# A nanobody against a putative pterin-4-alpha-carbinolamine dehydratase

A helical tryptophan, surrounded by glutamates, arginines and the chain's N-terminal residues, marks this site on a putative pterin-4-alpha-carbinolamine dehydratase from a Nitrososphaerota archaeon. The binder is a 124-residue nanobody (VHH). Every structure and effect on binding described here is computed, not measured.

Target sequence: MSVVKLLTKAKIESELKELDGWKLDRDFITKTFEFKTFMAGIRFVNDVAQIAEEEEHHPDIHIRYTTIRLSIQTHSEGGVTEWDIGLARRIENFLHQNPVTMR

Starting nanobody: QVQLQESGGGLEQAGDSLRLSCAASGLTISINFMGWFRQAPGKEREFVAYIPSGSDITYYTNSVKGRFTISRDNAKNTVYLQMNSLKPEDTAVYYCARITPRTLTDPNDPFAYWGQGTQVTVSS

Predicted starting complex, target first:
Amino acid sequence: MSVVKLLTKAKIESELKELDGWKLDRDFITKTFEFKTFMAGIRFVNDVAQIAEEEEHHPDIHIRYTTIRLSIQTHSEGGVTEWDIGLARRIENFLHQNPVTMR
Amino acid sequence: QVQLQESGGGLEQAGDSLRLSCAASGLTISINFMGWFRQAPGKEREFVAYIPSGSDITYYTNSVKGRFTISRDNAKNTVYLQMNSLKPEDTAVYYCARITPRTLTDPNDPFAYWGQGTQVTVSS
Repeated sequence: MSVVKLLTKAKIESELKELDGWKLDRDFITKTFEFKTFMAGIRFVNDVAQIAEEEEHHPDIHIRYTTIRLSIQTHSEGGVTEWDIGLARRIENFLHQNPVTMR
Repeated sequence: QVQLQESGGGLEQAGDSLRLSCAASGLTISINFMGWFRQAPGKEREFVAYIPSGSDITYYTNSVKGRFTISRDNAKNTVYLQMNSLKPEDTAVYYCARITPRTLTDPNDPFAYWGQGTQVTVSS
């Protein structure tokens, strides 16, 4: 009777075709972002944090200087659900809406 | 300002069909999880259906599975609930919502947005 279901690998791969640079890594979807400056990366992290709060769904965020890696799963389910794909989509939509931020 | 406006409720006979509409403003439905909930008199608000952002896979509570269909029209920024084979126990106020994972178990989710509701009454 669960309304939160783990996605099959085939479904995850299908969804990721529309999300450039996101890939399935074991039980997470992940993407790495490169920035010209450390502070540009930190601003991106803060933007992601705000989106995550609004979605009530949070990624793992790894900061290595100007390289930011996001990894997303639904921890209570132990894998990838539609909610993880949805968070990635929100992040990508933000980036498309804010192209100056990425430069 | 986010606004969700439901319409299409009414009085129906058991076995009839009805389609509810939810027009959204201040919110883009294609990048949000949208859902329908209902509340019968004297009962808690309960989950009915949701549609994930960017996906056509849909999720339903067991009592409506096979009878109700949630869908959306991104061009009209509108979410629908097609209700077939109506039963008296479907009588409730139906609410459209923007939801998060928390909304499914907690109606007090501060990031959920709710419409005003539309009454559906099904007589035997």

Numbering runs sequentially along each chain, without an antibody scheme. All replacements are in the nanobody, and each trial is built on and compared with the baseline, the best design so far.

## Trial 1: F33H and I57Y

With F33H in CDR1 and I57Y in CDR2, predicted affinity falls sharply. In the baseline, F33 lies against target E82, W83 and G86, and I57 against target K11. The variant cannot be placed reliably. A smaller, more polar histidine may cover the tryptophan poorly, but neither replacement is tested alone.

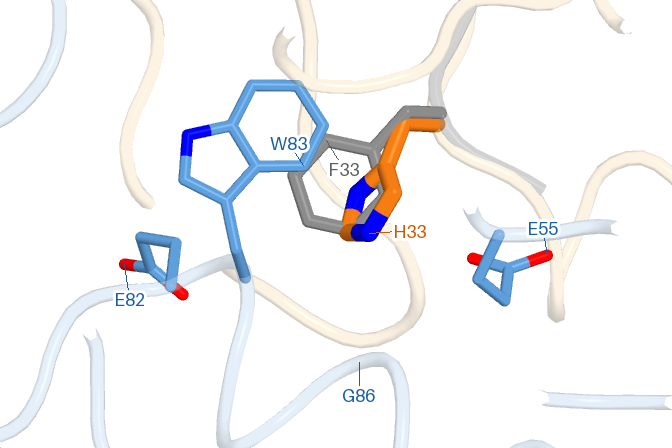
F33H near target E82, W83 and G86, with the old side chain gray, the new one orange and target residues blue. Dashes in these pictures mark polar contacts in a single prediction; the description keeps to bonds found in a majority of the models.

## Trial 2: Y50R and Y59I

Y50R and Y59I, both in CDR2, are expected to hurt badly. Y50 hydrogen-bonds to the backbone of target V3 and rests on V3 and W83, while Y59 contacts target V3, K5 and E82. No dependable binding mode emerges, possibly because this partly nonpolar patch needs aromatic cover.

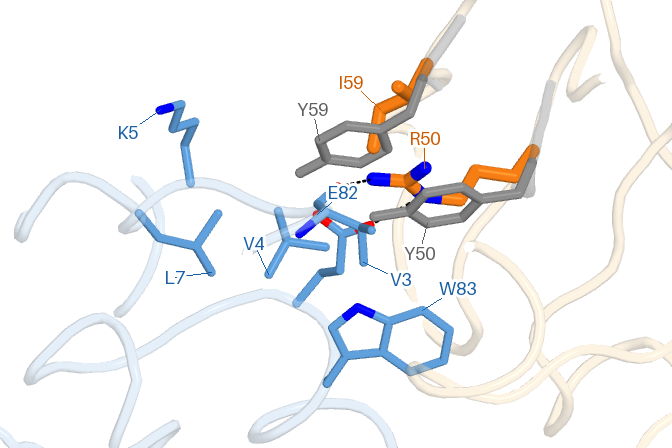
Y50R and Y59I beside target V3, K5, E82 and W83.

## Trial 3: S53Q and T100H

Predicted affinity drops steeply with S53Q in CDR2 and T100H in CDR3. S53 hydrogen-bonds to target R89, and T100 sits against target E55 and E56. Both replacements add bulk that may not fit, though the variant's position is too uncertain to show a clash.

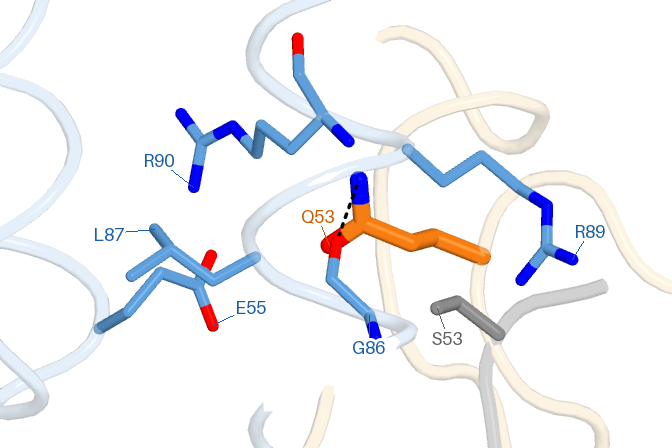
S53Q with target G86, R89 and R90.

## Trial 4: S53D, I57S and R102K

Combining S53D and I57S with CDR3's R102K is expected to hurt greatly. The original residues hydrogen-bond to target R89, touch target K11 and form a salt bridge with target E56, respectively. Aspartate and lysine look suitably charged for their partners, yet no reliable complex forms. The contacts do not explain why.

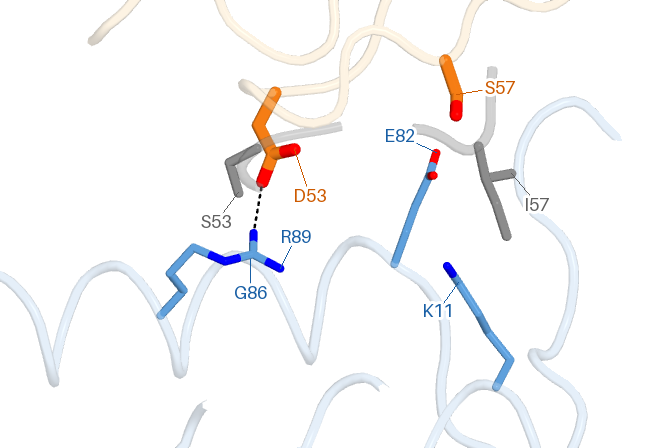
S53D and I57S near target K11, E82 and R89.

## Trial 5: P101R and R102Q

P101R and R102Q in CDR3 raise predicted affinity. P101 touches target E56 and W83, whereas R101 keeps W83 and reaches target V4 and T74. Q102 stays against target E56 without the former salt bridge, and nanobody T100 gains a hydrogen bond to that glutamate. Framework N62 loses contact with target M1. The longer reach and new bond may outweigh these losses. Both replacements enter the baseline.

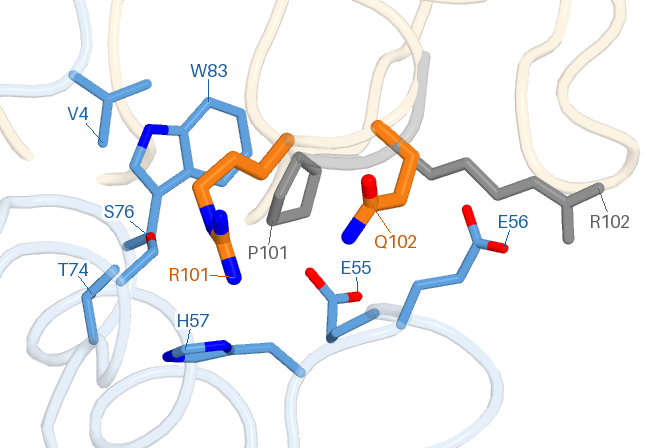
P101R and R102Q among target V4, E56, T74 and W83.

## Trial 6: F33W and R101H

F33W with R101H brings a large fall in predicted affinity. Both original side chains contact target W83, and the variant has no trustworthy placement. Tryptophan may be too bulky at position 33, or histidine too short to reach target V4 and T74.

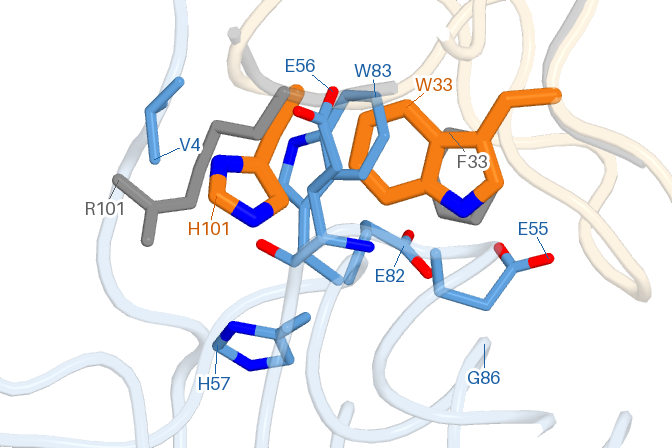
R101H and F33W laid onto the earlier design's pose, near target V4, E82 and W83.

## Trial 7: I31E and S53D

I31E in CDR1, paired with S53D, is expected to hurt considerably. I31 lies against target R90 and N93, but E31 only grazes N93. D53 trades a backbone hydrogen bond to target R89 for a salt bridge. Elsewhere, nanobody N62 regains target M1, while T100 loses its bond to target E56 and R101 leaves target T74. Matching the arginine's charge apparently cannot repay the lost contacts.

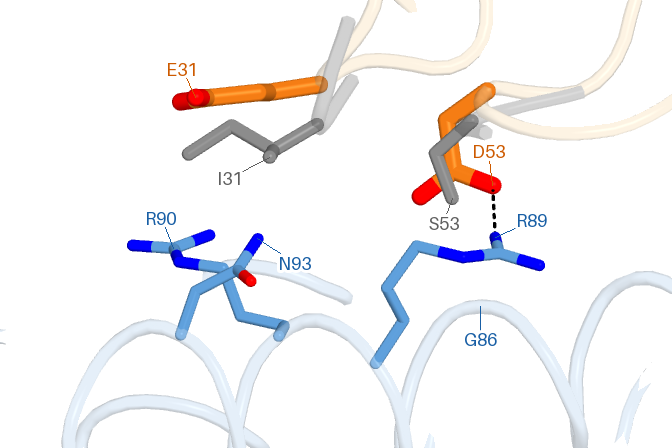
S53D and I31E alongside target R89, R90 and N93.

## Trial 8: P52K, Q102R and F111N

Predicted affinity plunges with P52K in CDR2 plus Q102R and F111N in CDR3. P52 rests on target E82, whereas K52 contacts target E55 and W83 and bonds to the E55 backbone. R102 loses steady contact with target E56, and N111 gives up the ring's hold on target E53, E54 and E56. The whole nanobody shifts, taking its I31 off target R90 and N93 and its F33 from target E82 to E56. New hydrogen bonds to target E54 and E55 seem poor compensation.

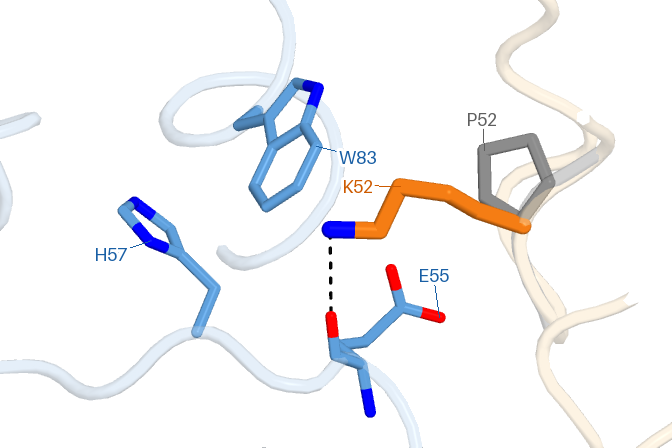
P52K near target E55, H57 and W83, with the old binder laid onto the new pose.

## Trial 9: F33Y, G54R and I57E

F33Y and the CDR2 replacements G54R and I57E are together expected to hurt severely. G54 only brushes target E15 and R89, and the variant's contacts cannot be assigned. The new arginine might repel target R89, or the added hydroxyl might crowd the surface around target W83.

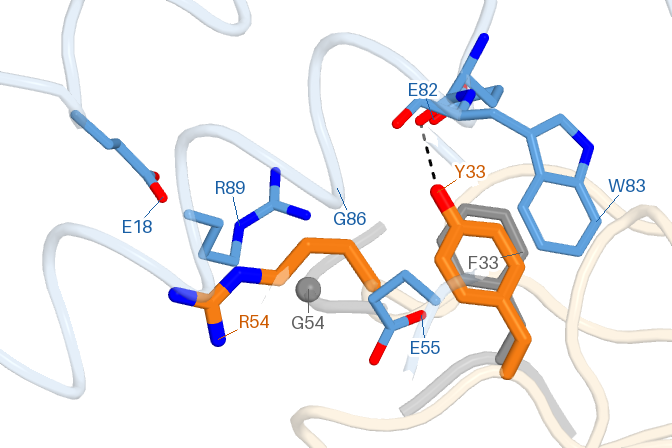
F33Y and G54R with target E18, E82, W83 and R89.

## Trial 10: I57Y and F111Y

I57Y and F111Y leave predicted affinity essentially unchanged. Y57 gives up target K11 and just grazes target E82, while Y111 keeps the contacts with target E53, E54 and E56. Both tyrosines appear tolerated, although opposing effects could cancel. The baseline stays as it is.

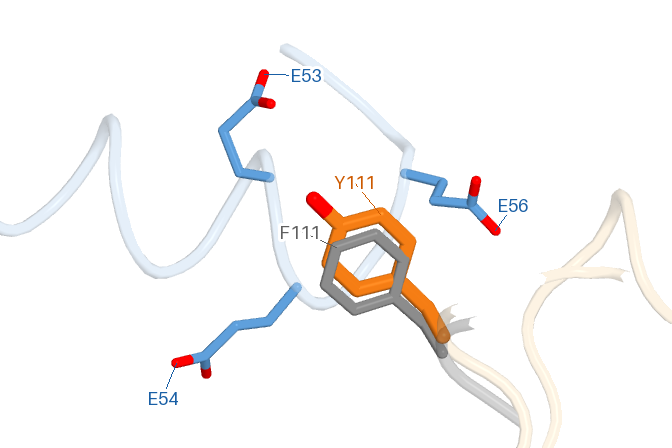
F111Y beside target E53, E54 and E56.

## Trial 11: F33L and L104Y

Predicted affinity falls a long way with F33L and CDR3's L104Y. L104 makes only glancing contact with target M1, V3, V4 and W83, and the variant finds no convincing position. Losing the ring against target W83 could be responsible, as could extra bulk at position 104.

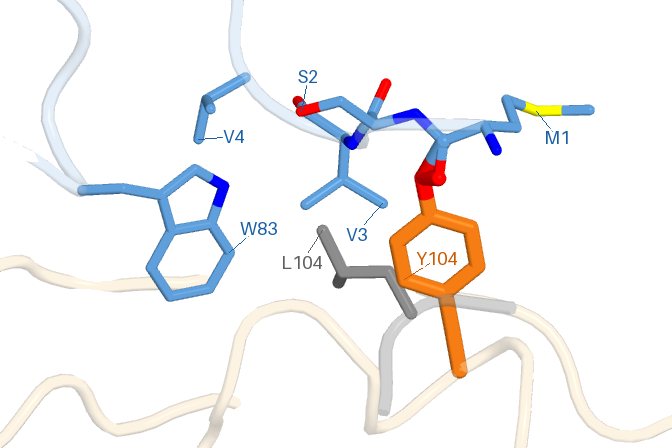
L104Y near target M1, V3, V4 and W83.

## Trial 12: F33A, Y50R and L104E

F33A, Y50R and L104E are expected to hurt heavily. Baseline F33 and Y50 both press against target W83, with Y50 also hydrogen-bonding to it. Removing these rings and adding charges nearby plausibly spoils the tryptophan's nonpolar surroundings, though there is no reliable complex to inspect.

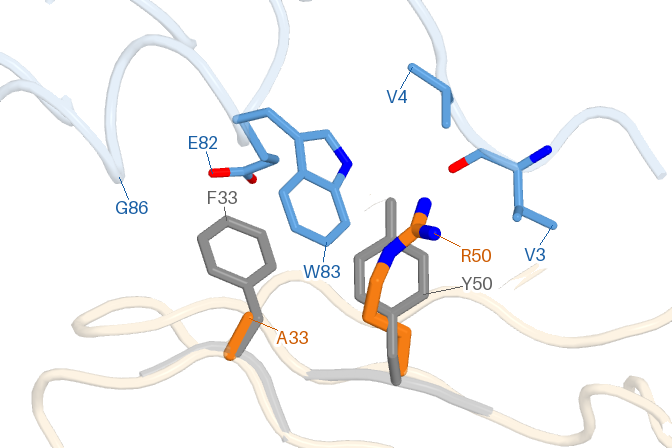
Y50R and F33A laid onto the earlier design's pose, near target V3, E82 and W83.

## Trial 13: R98G and R101K

The CDR3 replacements R98G and R101K lower predicted affinity sharply. R98 forms a salt bridge with target E55 and bonds to the target's E54 backbone, despite lying near the like charge of target R90. Glycine cannot supply those side-chain bonds, and lysine may not reproduce R101's packing. Either could explain why the variant cannot be confidently positioned.

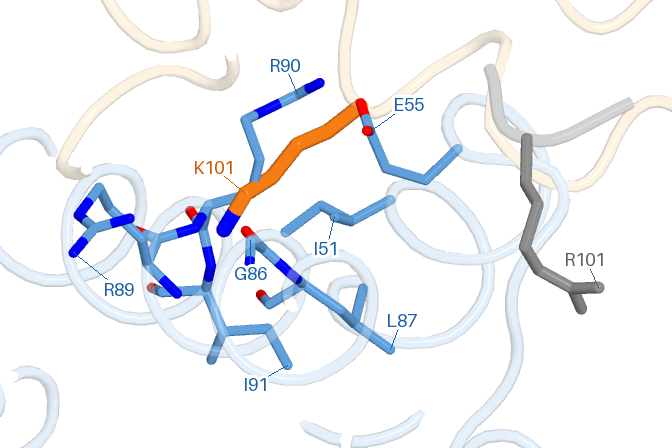
R101K laid onto the earlier design's pose, with target E55, R89 and R90.

## Trial 14: P52E and I57Y

P52E with I57Y is expected to hurt greatly. The original residues contact target E82 and K11, respectively, and the variant's placement is uncertain. Since I57Y appears tolerated in trial 10, suspicion falls on P52E, which removes a rigid proline and puts a negative charge near target E82.

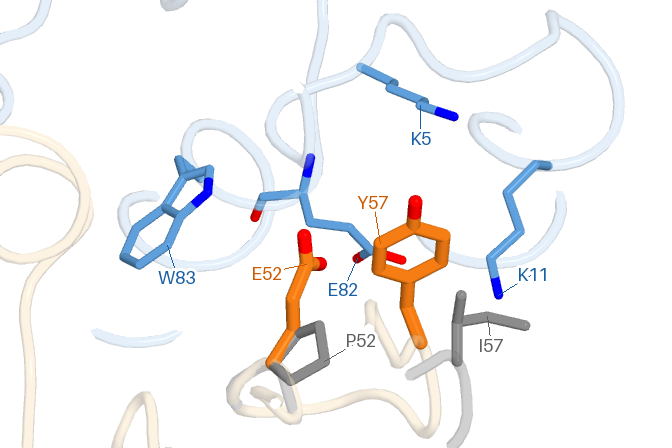
I57Y and P52E near target K11, E82 and W83.

## Trial 15: I31L, I57S and F111Y

I31L, I57S and F111Y are together expected to help. L31 keeps target N93 but loses R90, and Y111 retains target E53, E54 and E56. Where I57 simply leans on target K11, S57 hydrogen-bonds to target K11 and E82. A small hydroxyl suits these charged neighbours and may account for the gain, though it is not isolated. All three replacements join the baseline.

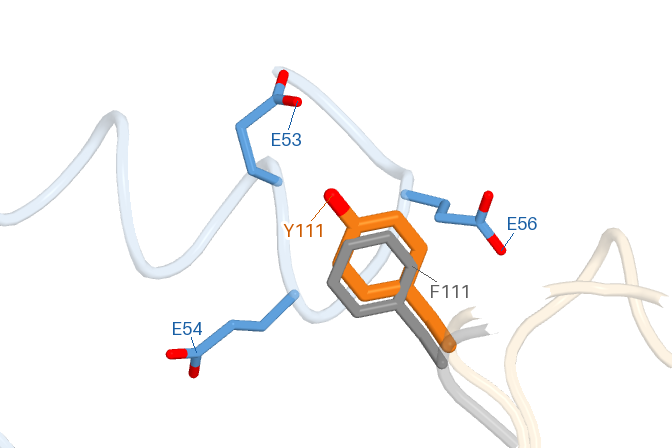
F111Y with target E53, E54 and E56.

## Trial 16: N32Y and D56G

Predicted affinity rises with N32Y in CDR1 and D56G in CDR2. N32 scarcely reaches target R90, whereas Y32 lies against it, a common arrangement for an aromatic ring and an arginine. D56 has no steady partner, and G56 lightly touches target K11. Nanobody S53 also gains a hydrogen bond to target R89. New packing, a more flexible loop or both may contribute, and both replacements are kept.

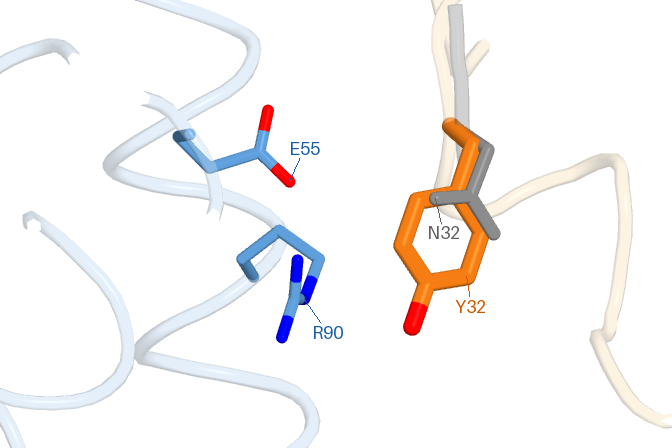
N32Y beside target E55 and R90.

## What the target wants from a binder

The best design comes from trial 16 and carries I31L, N32Y, D56G, I57S, P101R, R102Q and F111Y. Its interface is modelled confidently, with predicted affinity far above that of the starting nanobody.

Final nanobody: QVQLQESGGGLEQAGDSLRLSCAASGLTISLYFMGWFRQAPGKEREFVAYIPSGSGSTYYTNSVKGRFTISRDNAKNTVYLQMNSLKPEDTAVYYCARITRQTLTDPNDPYAYWGQGTQVTVSS

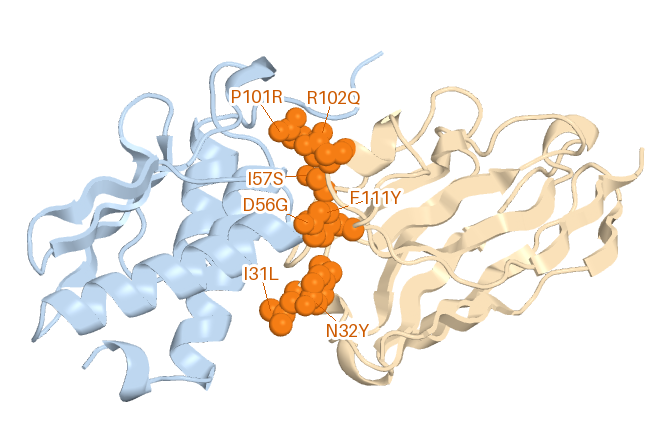
The final complex, with the target pale blue, the binder pale orange and side chains that differ from the start as orange spheres.

The predictions favor enclosing target W83 with nanobody F33, Y50, I99 and the long R101, while F47, Y50 and Y59 cover target V3. Target E82 takes packing from nanobody P52 and hydrogen bonds from the hydroxyl-bearing S57 and Y59. Along the target's acidic E53–E56 stretch, the favored binder offers a positive R98, polar T100 and Q102, and an aromatic ring at 111. Target R89, R90 and N93 are met, respectively, by a small polar S53, an aromatic Y32 and an aliphatic residue at 31.

The predictions disfavor designs that replace nanobody F33, Y50, P52, S53 or R98, and adding acids opposite the target's basic residues is no dependable route to improvement. Because every trial combines replacements, these preferences are firmer for the combinations than for any single position.